Tuning a minibinder against an RloB-like protein

The surface covered on this RloB-like protein was a patch of helices and adjoining loops, mixing hydrophobic side chains, charged ones and exposed backbone. A 77-residue helical minibinder lay across it, mainly using its second helix.

Target sequence: MGRTVTKSIAIIGEGETEWFYFDSLRVACRYPFKVAPDFPQHSDINHILKLVESYLSKQYDFIVCLFDMDRLFQFPSEMQLYQRAKKKYAAKRYAGRVMFVETNPCTEFWFLLHFLPNVVFRRYENYKQLLPELQKYMPGYEKTKRYFIRTNLYKYLTENGDLERAMSNSEKLCQLCKESPEDLNAFSEIHKVVELLINI

Starting binder: MVKLSPAEIREAHRRLLKDARRFHAYVRTHGPKTPKGRLKQHYLVSLIKRARRRPELARLYRYFRRLAKRYGVKVPS

Predicted starting complex, target first:
Amino acid sequence: MGRTVTKSIAIIGEGETEWFYFDSLRVACRYPFKVAPDFPQHSDINHILKLVESYLSKQYDFIVCLFDMDRLFQFPSEMQLYQRAKKKYAAKRYAGRVMFVETNPCTEFWFLLHFLPNVVFRRYENYKQLLPELQKYMPGYEKTKRYFIRTNLYKYLTENGDLERAMSNSEKLCQLCKESPEDLNAFSEIHKVVELLINI
Amino acid sequence: MVKLSPAEIREAHRRLLKDARRFHAYVRTHGPKTPKGRLKQHYLVSLIKRARRRPELARLYRYFRRLAKRYGVKVPS
């Protein structure tokens, strides 16, 4: 039997929430992907793009960048850089290796999707507006390093929520949001990252 | 719990069975103790939880439980 070549994957987070989530997934599955940056921190788009080039130079097979859309909507100069980078890395020479993964308003909507039974249209401008609904399912949730160290996010979500439902409803919600003109509905593309990890 | 229409029941069967068959095909070949296998086990547990709550999915539930037993997948009560 021939030896299977393991694909190298880097997952670059904008903030601590997505860093701790994917780090907990990595540990739970003993998955050999890299969570970047090396330490949980906040990174602006310039730092994220420098990391993308660093991992491209190291010949990584997939480079996944996670973006909270509420921040990009708030900062027009960052949105402009984002759109330029999205167009650049869509070019054929990158062969789909650089994946920009959006969640609107922020990563916590992906968490909420683990608890919602159906495809739902929600509108949240930011984390603050989302938090009351999230706390119904994750009591005491706060966007702090202490909470994320104390709480194994991936384990909590898979044990208390429904991962398959989050995956399927997220995919359908993204499709519906594309078909609805001018909607500002919440969505997540994080199911695409989990699909990558399941299928490569 | 929202009642499913007959069309929704047929779609749920199709989708969930497809997911379970993909799990089985992978784990039969590679075993459950690879990184992908562990992630797929978490996904199978999710399928079981959903099917458990729905009498109209009882056949799928029994199939998912057999897969879990065969491959040593722990299922929370």

All the structures and binding effects here came from computation, not measurement. Each variant was made from, and compared with, the baseline, meaning the best design up to that point.

S46K replaced the binder's Ser46, which nestled against the target's Leu163 and Glu164 and hydrogen-bonded to their backbone and to Asp162. The variant was predicted to bind the target worse. No reliable pose emerged, but lysine was probably too long for a spot where a small hydroxyl reached the target's main chain.

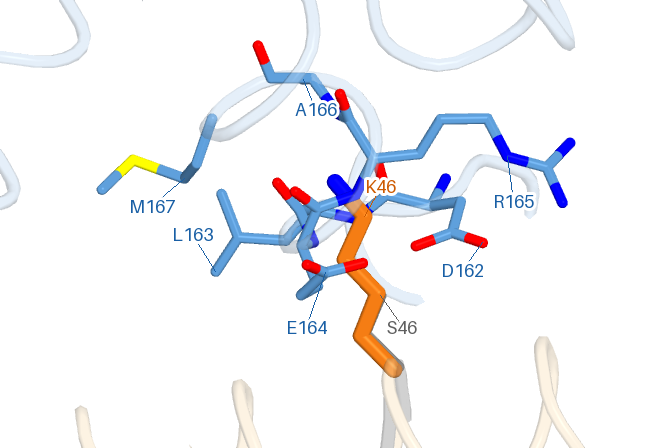
S46K laid onto the earlier pose near target Asp162, Leu163 and Glu164, with the old side chain gray, the new one orange and target residues blue. Dashes in these pictures mark polar contacts in a single prediction; the description keeps to bonds found in a majority of the models.

S46I+K49Q+R53E changed the same serine along with the binder's Lys49, which hydrogen-bonded to the target backbone at Thr158, Glu159 and Gly161, and Arg53, which sat near the target's like-charged Arg165. Predicted affinity decreased, and the binder could not be placed with confidence. Lost backbone bonds were a plausible cause, though no single mutation could be blamed.

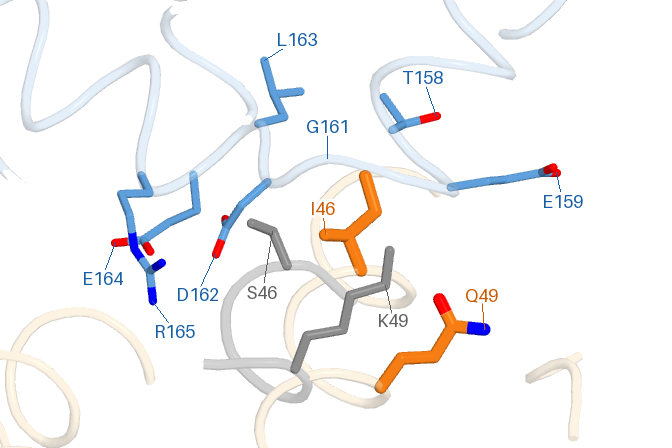
S46I and K49Q near target Thr158, Glu159 and Gly161 through Arg165.

A12L enlarged a residue in the binder's first helix that had no lasting contact with the target. The computed consequence for complex formation was a large gain, and this became the baseline. Leu12 made no steady contact either, but the binder's Arg15 now formed a salt bridge with target Glu164 and rested on Ser168, while its Val2 met target Pro117. Binder Arg53 also no longer sat near target Arg165. The leucine may have helped indirectly, by settling the first helix.

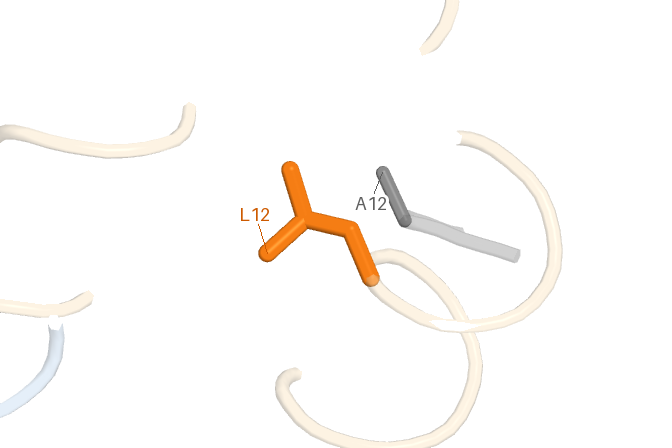
A12L, with no target residue near enough to draw.

L39I+Y43R+R50W altered the binder's second helix. Leu39 had touched target Cys29, Leu197 and Ile198; Tyr43 had covered target Leu163, Glu164, Met167 and Ile198; and Arg50 had paired with Glu164. The variant was predicted to bind worse. Ile39 kept its partners and added target Tyr31, while Arg43 bridged to Glu164 but lost Ile198. Trp50 only grazed the target, and binder Arg15 lost its salt bridge. One new charge pair may not have repaid these losses, though the mutations' effects could not be separated.

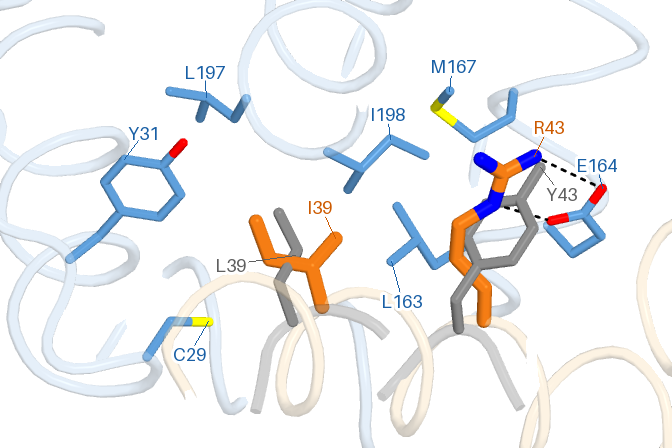
L39I and Y43R among target Cys29, Tyr31, Glu164, Met167 and Ile198.

S46M returned to the binder serine that bonded to the backbone of target Leu163 and Glu164. Modelled affinity fell sharply, and there was no dependable pose. Methionine is uncharged, so extra bulk and the missing hydroxyl seemed the likeliest problems shared by the replacements tried here.

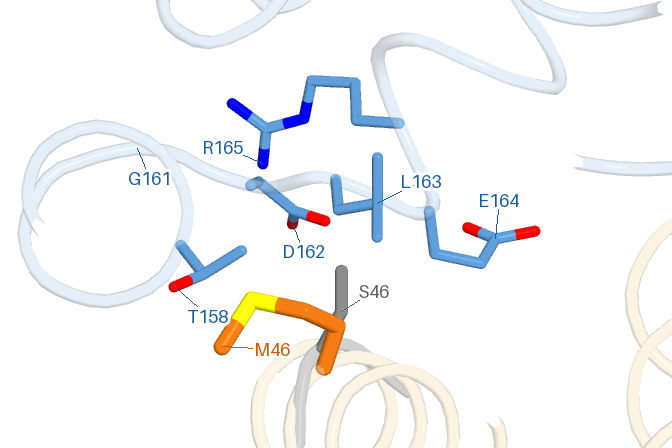
S46M beside target Asp162, Leu163 and Glu164.

R22K+L39P+L47S changed the binder's Arg22, which hydrogen-bonded to target Asn199, its Leu39, which sat against target Cys29, Leu197 and Ile198, and its Leu47, which leaned on target Glu164. The predicted result was a large loss in complex formation. The binder took a different pose, with none of the new residues in steady contact. Proline tends to disrupt helices, making it a suspect, but it was not tested alone.

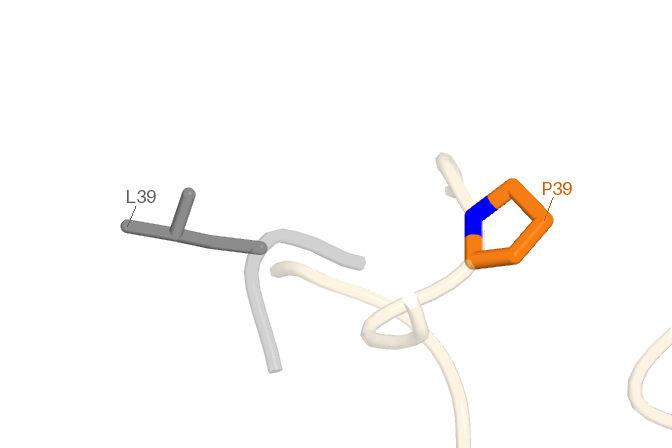
L39P, with the old binder laid onto the new pose and no target residue near enough to draw.

L16K put a positive charge where the binder's Leu16 had rested against target Glu164. The variant was expected to bind worse. Lys16 formed a salt bridge with Glu164 and a hydrogen bond to target Ser168, and binder Lys49 paired with target Asp162. However, the Arg15 and Val2 contacts that had arrived with A12L disappeared. The lysine apparently took over Arg15's partners, so its new bonds came at a price.

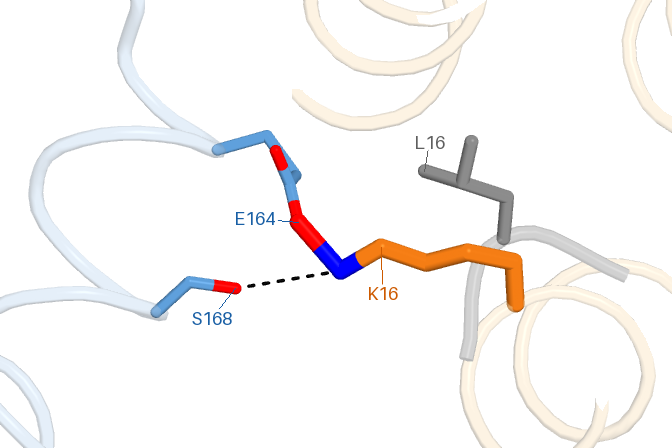
L16K with target Glu164 and Ser168.

L16I+K36M+R50M replaced the binder's Leu16 and Arg50, both in contact with target Glu164, and its Lys36, which bonded to the backbone of target Ile200. Predicted affinity dropped steeply, leaving no trustworthy pose to inspect. Removing the Arg50 salt bridge may have contributed, as may putting a beta-branched residue in the first helix.

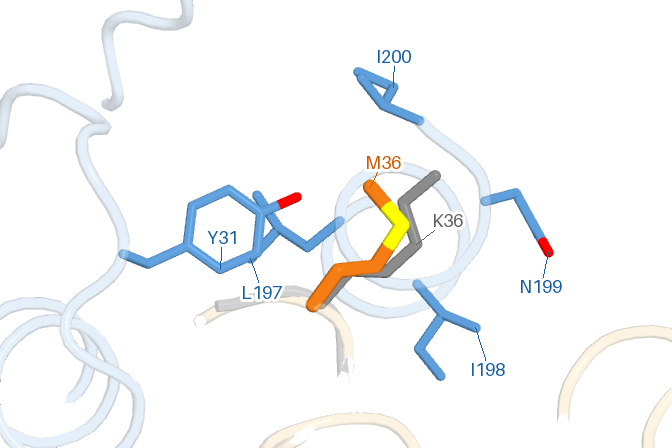
K36M from the combined variant, near target Tyr31, Ile198 and Ile200.

K36M alone isolated the change to that Ile200-binding lysine. Computed complex formation was about unchanged, and the baseline stayed. Met36 lay against target Ile198, Asn199 and Ile200, perhaps making up in packing for the lost hydrogen bond. This suggested that the preceding loss involved L16I, R50M or the combination.

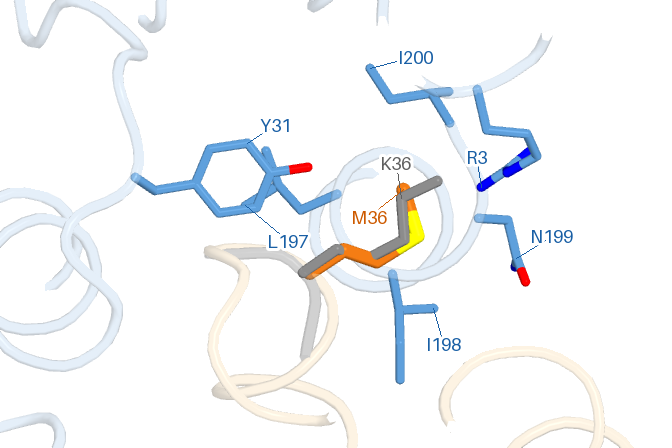
K36M alone, near target Ile198, Asn199 and Ile200.

R38K shortened the binder's Arg38, which touched target Cys29 and Arg30 and hydrogen-bonded to the Cys29 backbone. The variant was predicted to bind worse. Lys38 still touched Cys29 but lost the hydrogen bond and the packing against Arg30, while staying near that positive charge. It seemed to keep arginine's repulsion without its compensations.

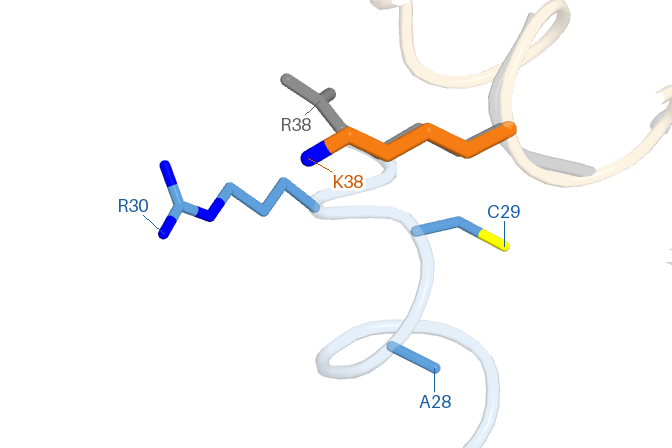
R38K beside target Ala28, Cys29 and Arg30.

P35V replaced the proline early in the binder's second helix, which sat against target Arg30, Tyr31 and Pro32. Predicted affinity decreased greatly, and the binder's placement became uncertain. The rigid ring may have both fitted this target loop and helped define the start of the helix.

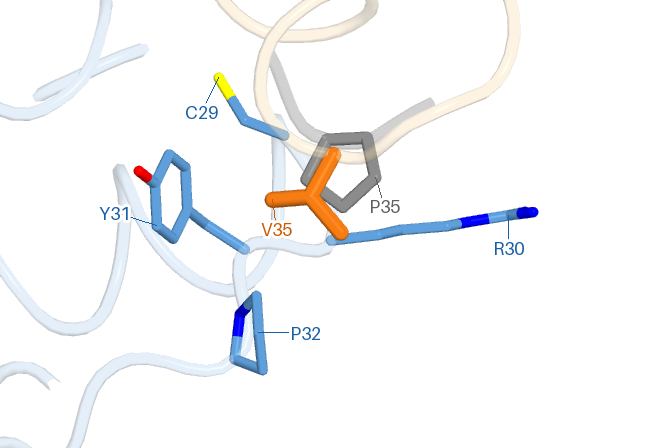
P35V against target Arg30, Tyr31 and Pro32.

R50E reversed the charge of the binder's Arg50, which paired with target Glu164 but also lay against target Arg165. The modelled consequence was a loss in complex formation. Glu50 bridged to Arg165 instead and sat near the target's negative Asp162, which now paired with binder Arg53. With two acidic target residues nearby, a positive side chain probably suited this position better.

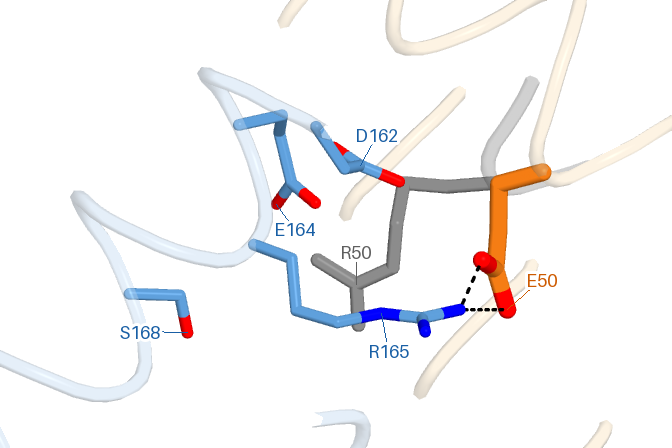
R50E among target Asp162, Glu164 and Arg165.

L47A trimmed the binder's Leu47, which leaned on target Glu164. The variant was predicted to bind far worse and gave no convincing pose. In this baseline, the leucine may have supplied packing that the surrounding residues could not replace.

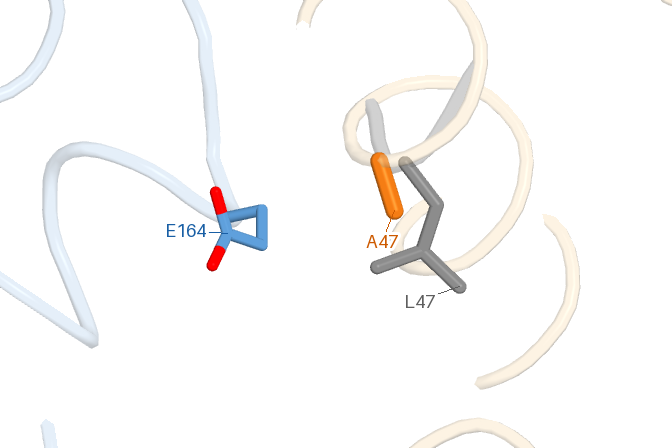
L47A next to target Glu164.

K40R kept the charge of the binder's Lys40, which touched target Ile198 and hydrogen-bonded to its backbone. Predicted affinity was maintained, and the mutation was not kept. Arg40 made the same contacts, which likely explained the tie, although binder Val2 lost touch with target Pro117.

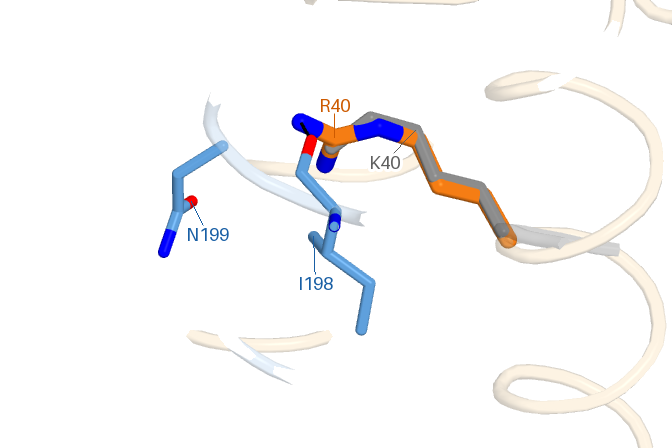
K40R with target Ile198 and Asn199.

K40L swapped the same lysine on target Ile198 for a hydrophobic side chain. The computed effect on complex formation was a large gain, and K40L joined A12L in the baseline. Leu40 gave up the hydrogen bond but stayed against Ile198, which binder Arg22 now touched too. Covering isoleucine with leucine plausibly cost less than drawing a charged group partly out of water.

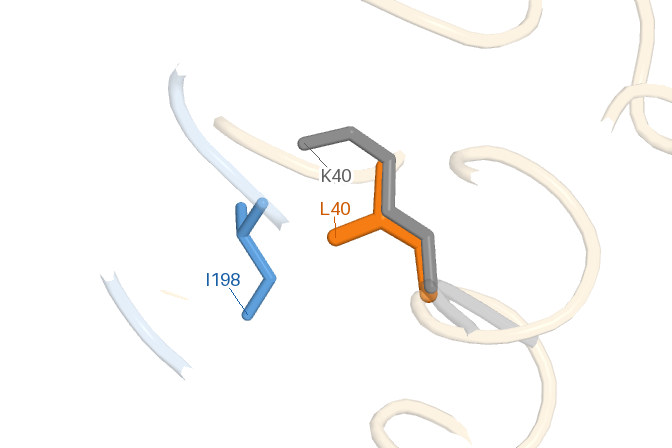
K40L with target Ile198.

P32T changed the binder's own Pro32, a loop residue without steady target contact. The variant was predicted to bind about as well and was not carried forward. Thr32 also stayed off the target, suggesting some tolerance at this position.

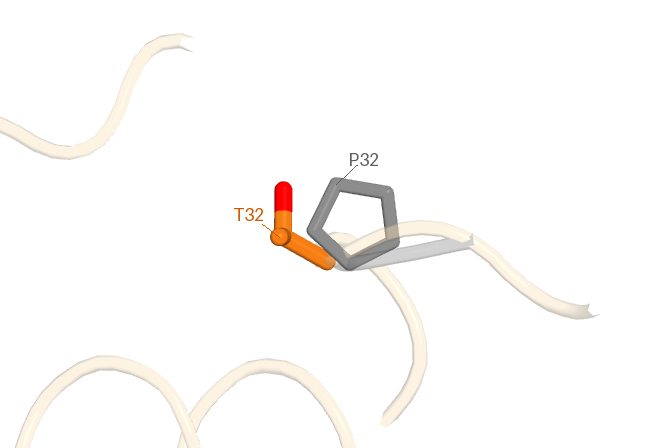
P32T, with no target residue near enough to draw.

D19V removed the negative charge of the binder's Asp19, which lay near target Glu164. Modelled affinity held about level, and the baseline stayed. Val19 made no lasting contact. Among other shifts, binder Arg22 gained a hydrogen bond to target Asn199, while binder Pro35 and Leu39 lost target Pro32 and Leu197, respectively. Such trades may have offset any relief from repulsion.

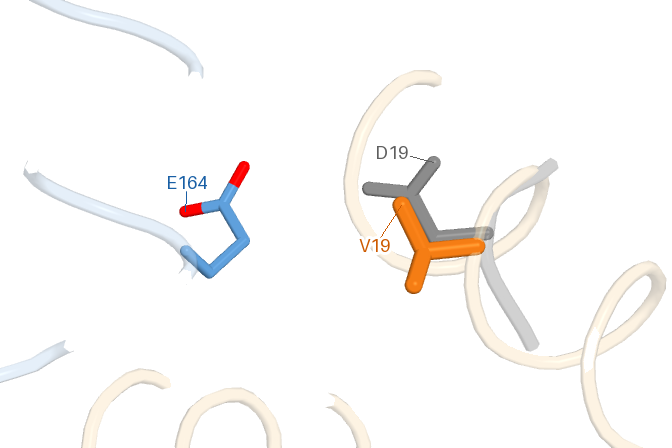
D19V near target Glu164.

D19V+L47A+F64M combined mutations of the binder's Asp19 and Leu47, both beside target Glu164, with one at Phe64, a third-helix residue with no steady target contact. The predicted consequence was a gain in complex formation, and all three were kept. Val19 and Ala47 only brushed Glu164, and Met64 stayed off the target. Binder Arg15, Arg22 and Lys36 gained hydrogen bonds to target Ser168, Asn199 and the Ile198 backbone, respectively. The contacts did not explain why L47A was now tolerated. Repacking within the binder was possible, but F64M was never tested alone and the baseline had also acquired Leu40.

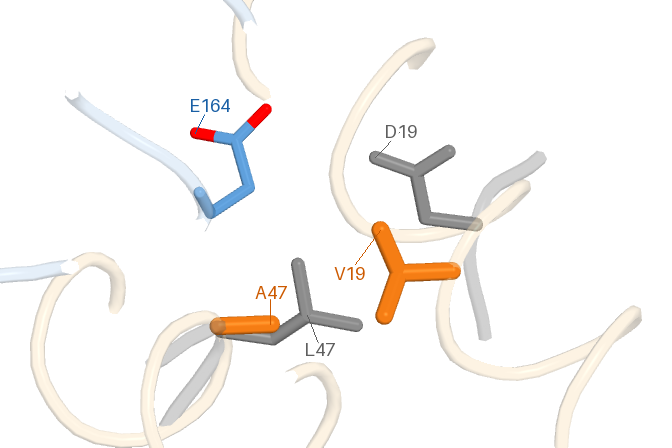
D19V and L47A near target Glu164.

The best design overall was A12L+D19V+K40L+L47A+F64M, which had a confidently modelled interface and was predicted to bind far better than the start.

Final binder: MVKLSPAEIRELHRRLLKVARRFHAYVRTHGPKTPKGRLLQHYLVSAIKRARRRPELARLYRYMRRLAKRYGVKVPS

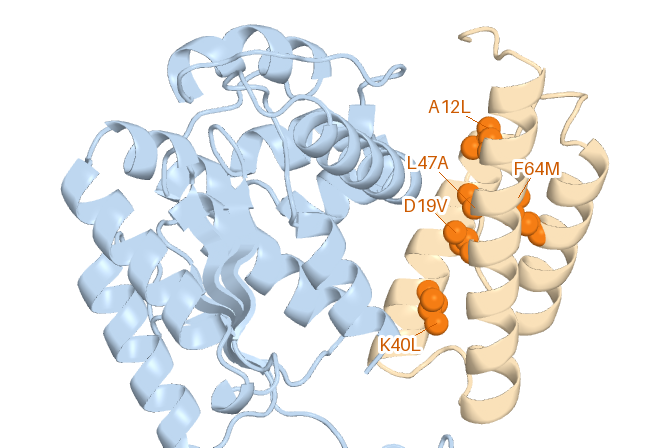
The final complex, with the target pale blue, the binder pale orange and side chains that differ from the start as orange spheres.

For this target, the predictions favored a binder whose second helix combined hydrophobic packing with hydrogen bonds to target backbone. Binder Leu39, Leu40 and Tyr43 gathered around target Ile198, with leucine preferred over a positive residue at position 40. Binder Pro35 and Arg38 fitted the target stretch around Arg30, while a small Ser46 and a long Lys49 reached the target backbone between Thr158 and Glu164. Binder His42 bonded to target Tyr154 but was never varied.

Around target Glu164, the predictions favored arginines at binder positions 15 and 50 and leucine at 16, with Leu12 apparently helping indirectly. They argued against bulk at binder position 46, lysine at 16 or 38, valine at 35 and a negative charge at 50. Shrinking Leu47 was favored only alongside other mutations, so that choice had to be judged in the context of the whole binder.